Substitutions in a minibinder against a bacterial methyltransferase

The target is a bacterial class I SAM-dependent methyltransferase.

Target sequence: MNYDARIEKIEHTFQEEAENWDRLTRRYQTRYDEMLGDLLIRTRVSKSARILDLGSGSGVLAEFLLERFPDSRVTLLDISSNMLEVASRRLSRFPGRASFVQGLFETMPEGPYDAVVSTLALHHLEGDDAKKQQYQRIFNALVPGGHFWQGEYALASHPDDSAHNEQAWADWLVEQGFSDDEVLELKERVRNNDRPATLTDHLRWLDEIGFTQVDCTWRYIKFAVFGGRKPL

Starting binder sequence: SDEREELEELAEYLFKLMAEFASLIAKNGDDPKAEVALMRAFDEYNDLAPAMLKNDDVEKIKSRMMKLASELKELIKKLS

In silico complex, binder last:
């Protein structure tokens, strides 16, 4: 095996490792690729944009952004240095364009950024005040005219509709091959680990902080894409 | 510190076990029971990460990590 063939094999291994984490996400997140696609459309920046990815995981969103915006730079923030290492190996084909920061959301780099994005990360923040404070940090880190967009778990406004959404998700899991006991375990996982707020509360908080063009652009069962723009 | 480095090494070991388990799941195809087990393991791992960054109770963190490692090793055996 020559040198070039060895390098390509190593890069395939890194890609496969990251994709195993992506595969797991798709097993319990309804229409995950649609959510990502909508978020990418909403991330309207110049090709040389500075972008922050909050809770970046294996780097799938960052990879799409680096491809879509050829001169852009993405900073990836995640609590797991090991997951950032997975992302760094995935993104090694974009030399000099990705930066990796281990930290909590409240210790995010100050910017400035042309966009801040996040997927399936901020619902772990405990309570309304923590979420509002994080949105304020995001607002402060954006340039005037910068965008914030996220794909996130968000409750319906009424508990009955949230319960209906939970049942629709459970029915979908059965269609994915999960047994009733396994669905119950996944419901318990959500109840124990996730701290969602309602979509309407999220939108109200963004508006109150000073974001304009606050909107939800995609909604399916438990998940939504929403965000806003920092004024000029 | 020596304690921080030890926790970081153990976290790396846990992550490698989870990555190995994820790889086995991918090779076997649809295995909902194993997938749920990995999701629960990853949740526990992610719950430990903020505590590590805040330098909370090192002995409790270490104990939880060792328990998780034992559970992951058994899961890998069953799937192998």

All structures and effects on binding described here were predicted by computer, not measured.

Design 1 introduced Ala11Gly, Phe15Pro, Pro32Val and Leu38Val into the starting binder, which served as the template. Ala11 had grazed target Asn82, while Phe15 lay against target Trp21, Asn82, Met83 and Val86, Pro32 against Gly177 and Phe178, and Leu38 against Leu24. Predicted binding was greatly reduced. No reliable placement emerged, perhaps because glycine and proline destabilized the binder's first helix while removing an aromatic anchor.

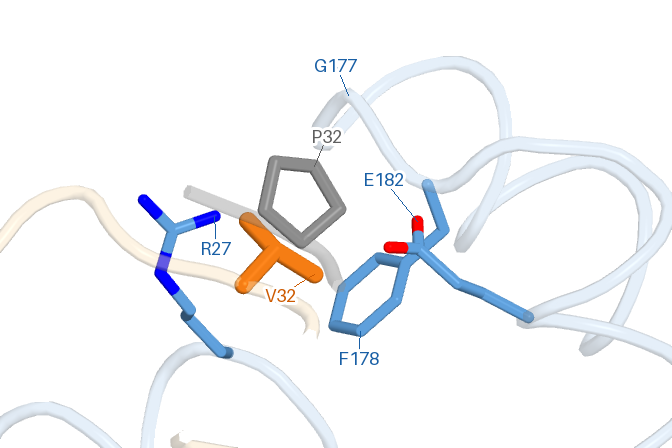
Pro32Val near target Arg27, Gly177, Phe178 and Glu182, with the old side chain gray, the new one orange and target residues blue. Dashes in these pictures mark polar contacts in a single prediction; only those that persist from model to model count as bonds in the text.

Design 2 paired Ala19Gly, at the fringe of target Trp21, with Asp43Ser. Asp43 had formed a salt bridge with target Arg189 and a hydrogen bond with Asn193. The predicted loss was large. Serine kept the hydrogen bond but not the bridge, and glycine may have loosened the helix.

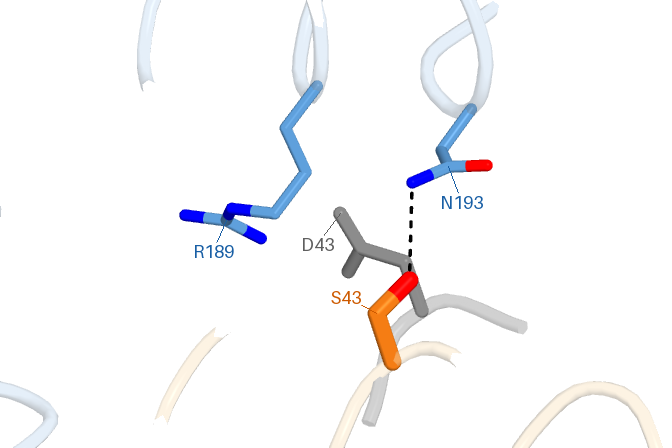
Asp43Ser with target Arg189 and Asn193.

Design 3 combined Glu12Asp, Ala19Ser, Asn46Met and Lys60Asp. The first three sites had only brushed target Asn82, Glu17/Trp21 and Ile79, respectively, and Lys60 had no lasting contact. This design outperformed the template in silico and replaced it, with all four substitutions carried forward. Asp12 hydrogen-bonded to Asn82, and Met46 laid its flexible, nonpolar chain against Ile79. Either could plausibly have helped.

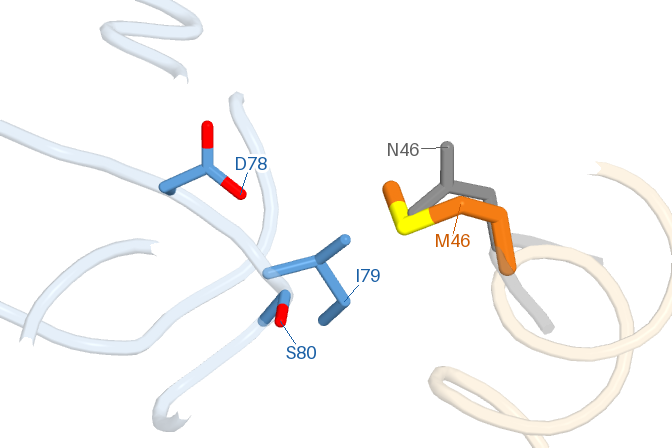
Asn46Met with target Asp78, Ile79 and Ser80.

Design 4 tested Glu35Gln and Tyr45Glu. Glu35 had rested on target Leu24 and formed a salt bridge with Arg27, and Tyr45 had packed and hydrogen-bonded with target Ser80 and Asn82. Predicted binding was much weaker. Gln35 offered Arg27 a neutral hydrogen bond, Glu45 made no stable contact, and binder Asp30 lost its own bridge to Arg27. Both charge pairing and ring packing probably mattered.

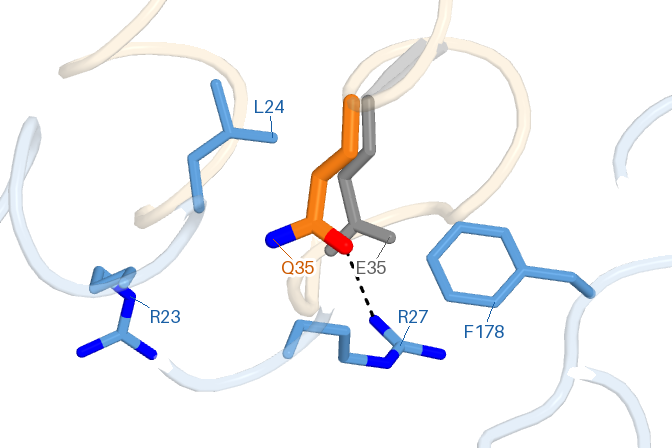
Glu35Gln with target Arg23, Leu24, Arg27 and Phe178.

Design 5 carried Phe15Met, Ala22Tyr, Pro32Phe and Met39Phe. Besides the Phe15 and Pro32 sites, these affected Ala22, which skimmed target Asn20, and Met39, which sat against target Leu24, Tyr28 and Arg189. It underperformed badly in silico. The binder could not be placed with confidence, so crowding by the new rings is only a guess.

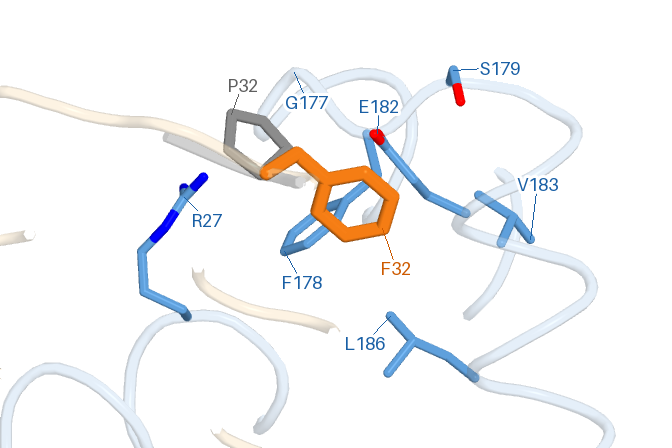
Pro32Phe, overlaid on the template's pose, near target Arg27, Gly177, Phe178 and Glu182.

Design 6 comprised Ala22Gln, Ser23Thr, Val36Phe and Arg40His. Ala22 and Ser23 had bordered target Asn20, Val36 had nestled among target Phe178, Glu182, Glu185 and Leu186, and Arg40 had paired with Glu185. Predicted binding fell sharply. Gln22 hydrogen-bonded to target Asn20 and Trp21, but His40 shifted to Arg189 and the binder's Asp30 lost Arg27. Phe36 reached no new partners and may have been too bulky.

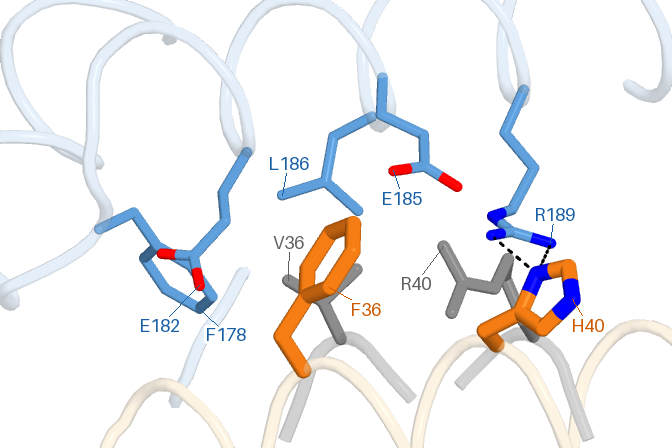
Val36Phe and Arg40His with target Phe178, Glu182, Glu185, Leu186 and Arg189.

Design 7 joined Asp12Glu, at the hydrogen bond to target Asn82, with Ala22Arg beside target Asn20. A large predicted loss followed. Glu12 dropped that bond, and Arg22, though bonded to the Asn20 backbone, came close to target Arg23, suggesting charge repulsion.

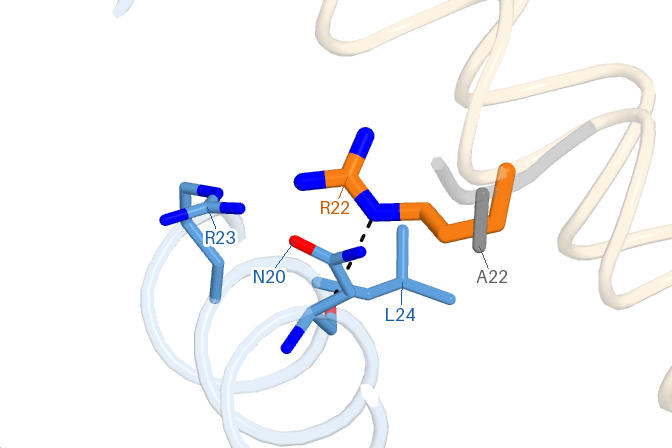
Ala22Arg with target Asn20, Arg23 and Leu24.

Design 8 placed Phe15Ile in the patch around target Trp21 and Met83, and Ala22Asn next to target Asn20. Predicted binding was strongly reduced. Asn22 hydrogen-bonded to target Asn20 and Arg23, but Ile15 retained only Asn82. The shorter, branched side chain apparently could not span the hydrophobic patch.

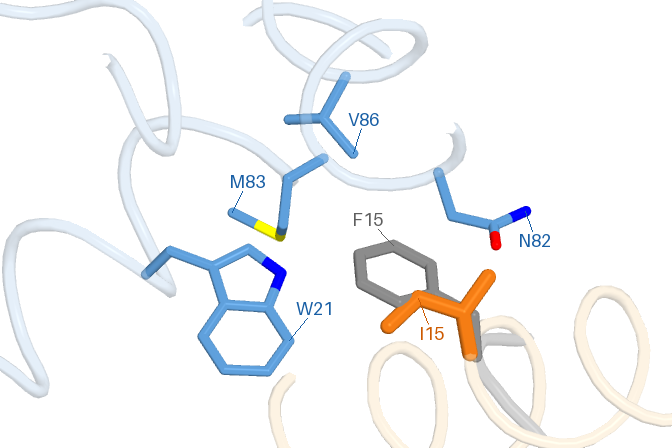
Phe15Ile with target Trp21, Asn82, Met83 and Val86.

Design 9 introduced Ala22Leu, again beside target Asn20, and Pro50Glu, where proline had rested on target Ile79. Predicted binding was improved, and both substitutions entered the template. Leu22 packed against target Asn20, Trp21 and Leu24, a largely nonpolar surface that probably suits leucine better than the polar residues tried earlier. Glu50 made little contact, but binder Met46 gained target Ser80 and binder Leu53 gained Ile79 and Gln102, so it may have helped indirectly.

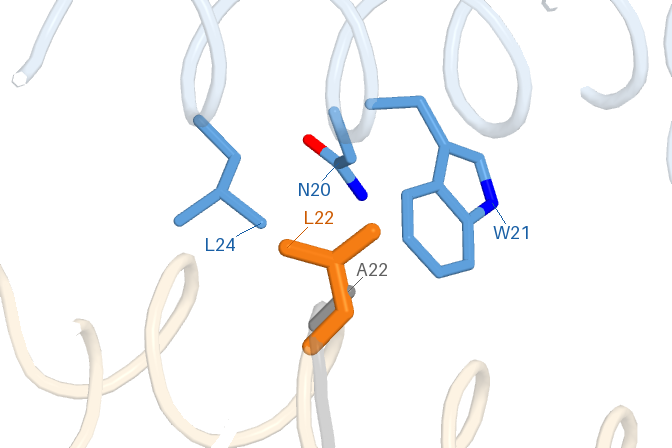
Ala22Leu with target Asn20, Trp21 and Leu24.

Design 10 combined Leu22Phe, Pro32His, Phe42Trp and Asp43Asn. The old residues had engaged target Asn20/Trp21/Leu24, Gly177/Phe178, Trp21/Met83 and Arg189/Asn193, respectively. The design fell far short of the template in silico. His32 added a hydrogen bond to the Gly177 backbone and Trp42 kept the same partners. However, Phe22 missed Leu24, and Asn43 lost both the salt bridge and the hydrogen bond, which may explain the result.

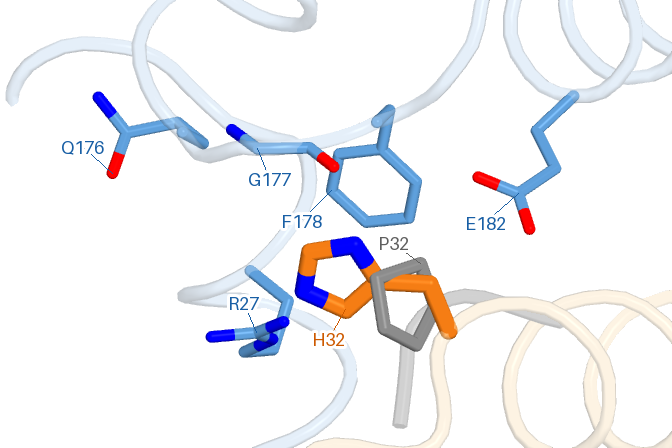
Pro32His with target Arg27, Gly177, Phe178 and Glu182.

Design 11 tested Ala26Val, at a site lightly touching target Asn20 and Arg23, and Asp31Asn, in a binder loop position without a regular partner. Predicted binding was essentially unchanged, so the template stayed. Val26 packed on both target residues, but covering these polar groups seemingly added little.

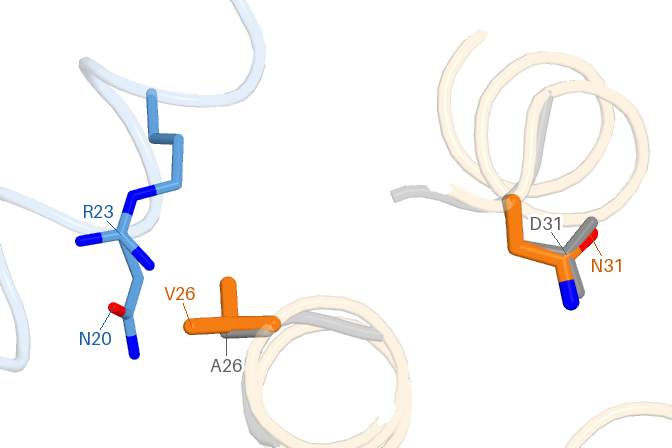
Ala26Val and Asp31Asn, with target Asn20 and Arg23.

Design 12 paired Arg40Leu, at the salt bridge to target Glu185, with Lys54Arg, where lysine lay on target Leu104. There was no clear predicted gain or loss, and neither was kept. Leu40 traded its bridge for packing on target Arg189, while Arg54 added a bridge to target Glu106. These interactions may have been minor, or may have offset each other.

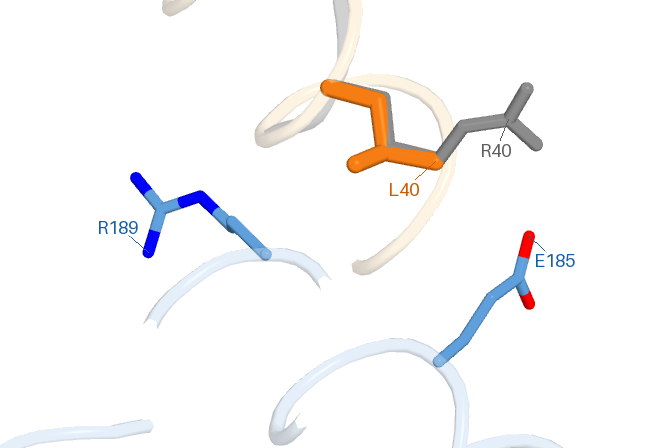
Arg40Leu with target Glu185 and Arg189.

Design 13 carried Phe15Lys, in the patch around target Trp21, and Ala49Tyr, at the edge of target Ile79. Predicted binding was far weaker. Tyr49 packed on Ile79 and hydrogen-bonded to target Gln102, but binder Leu53 lost Gln102 and Gly103. Lys15, like isoleucine before it, kept only target Asn82, again suggesting that the hydrophobic patch needs covering.

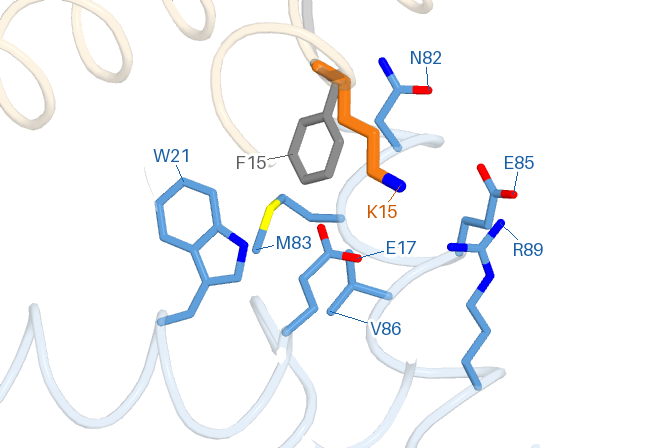
Phe15Lys with target Trp21, Asn82, Met83 and Val86.

Design 14 enlarged two binder residues through Asp43Glu and Tyr45Trp. Their partners had been target Arg189/Asn193 and Ser80/Asn82, respectively. It underperformed by a wide margin in silico. Glu43 preserved the salt bridge and hydrogen bond but approached target Asp194, a likely source of repulsion. Trp45, lacking tyrosine's hydroxyl, lost the hydrogen bonds and packed only on Asn82.

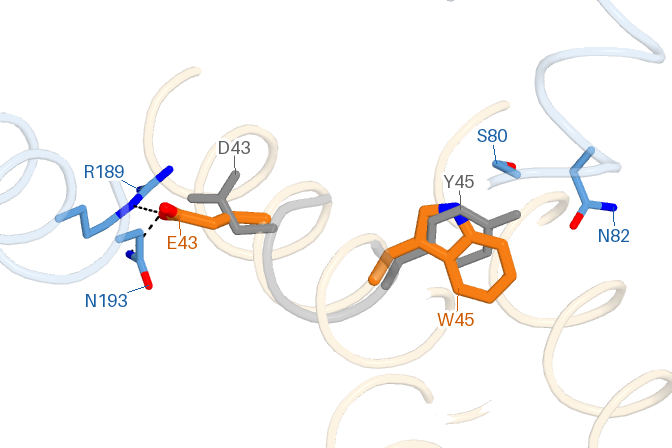
Asp43Glu and Tyr45Trp with target Ser80, Asn82, Arg189 and Asn193.

Design 15 made the conservative substitutions Phe15Leu, in the target's Trp21 patch, and Met39Ile, against target Leu24, Tyr28 and Arg189. Predicted binding was reduced, though less severely than in other designs altering Phe15. Ile39 kept its partners and added target Leu186. Leu15 held Trp21, Asn82 and Met83 but missed Val86, so it may have been a partial stand-in for the ring.

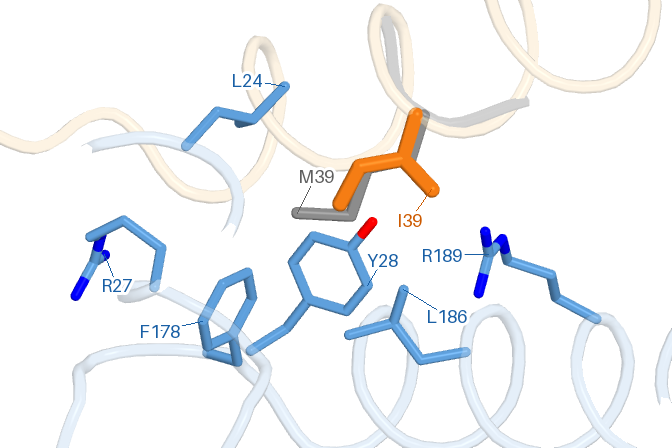
Met39Ile with target Leu24, Tyr28, Leu186 and Arg189.

Design 16 combined Met39Ser, Arg40Glu, Tyr45His and Glu50Asp. The old residues had met target Leu24/Tyr28/Arg189, Glu185, Ser80/Asn82 and, faintly, Ile79/Leu104, respectively. The predicted loss was substantial. Ser39 hydrogen-bonded to Tyr28 and Arg189 but left Leu24, Glu40 put negative charge beside Glu185, and His45 no longer hydrogen-bonded to Asn82. Poorer packing and repulsion probably outweighed the new bonds.

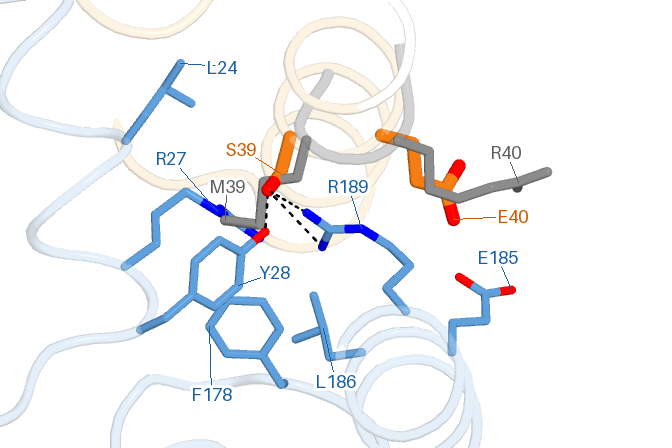
Met39Ser and Arg40Glu with target Leu24, Tyr28, Glu185 and Arg189.

Design 17 tested Glu8Lys, at a site without steady contact, and Lys54Arg, beside target Leu104. Predicted binding stayed about level, and the template was retained. Arg54 again bridged to target Glu106 without evident benefit, suggesting that this charge pair contributes little.

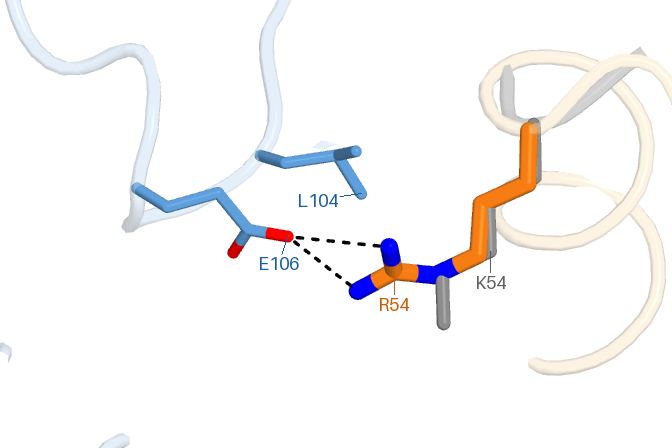
Lys54Arg with target Leu104 and Glu106.

The best overall was design 9, carrying Glu12Asp, Ala19Ser, Ala22Leu, Asn46Met, Pro50Glu and Lys60Asp. Its predicted binding was much stronger than the starting binder's, with a confidently modelled interface.

Best binder sequence: SDEREELEELADYLFKLMSEFLSLIAKNGDDPKAEVALMRAFDEYMDLAEAMLKNDDVEDIKSRMMKLASELKELIKKLS

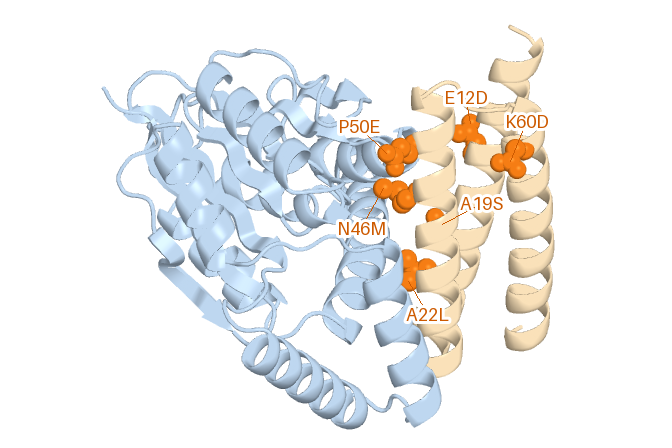
The final complex, with the target pale blue, the binder pale orange and side chains that differ from the start as orange spheres.

Because substitutions always came in groups, individual preferences remain inferences. The predictions favor hydrophobic cover around target Trp21, Leu24 and Met83, supplied by binder Phe15, Leu22, Leu38, Met39 and Phe42. They also favor compact Pro32 and Val36 against target Phe178, and nonpolar Met46 and Leu53 on target Ile79. The preferred polar partners on the binder are Asp30 and Glu35 for target Arg27, Asp43 for target Arg189 and Asn193, Tyr45 for target Ser80 and Asn82, and Asp12 for Asn82.

The predictions argue against replacing binder Phe15 or Tyr45, neutralizing or lengthening Asp43, adding rings at binder positions 22, 32, 36 or 39, and placing like charges near target Arg23, Glu185 or Asp194. Binder positions 8, 26, 31 and 54 appeared tolerant, and extra hydrogen bonds or salt bridges did not by themselves ensure stronger predicted binding.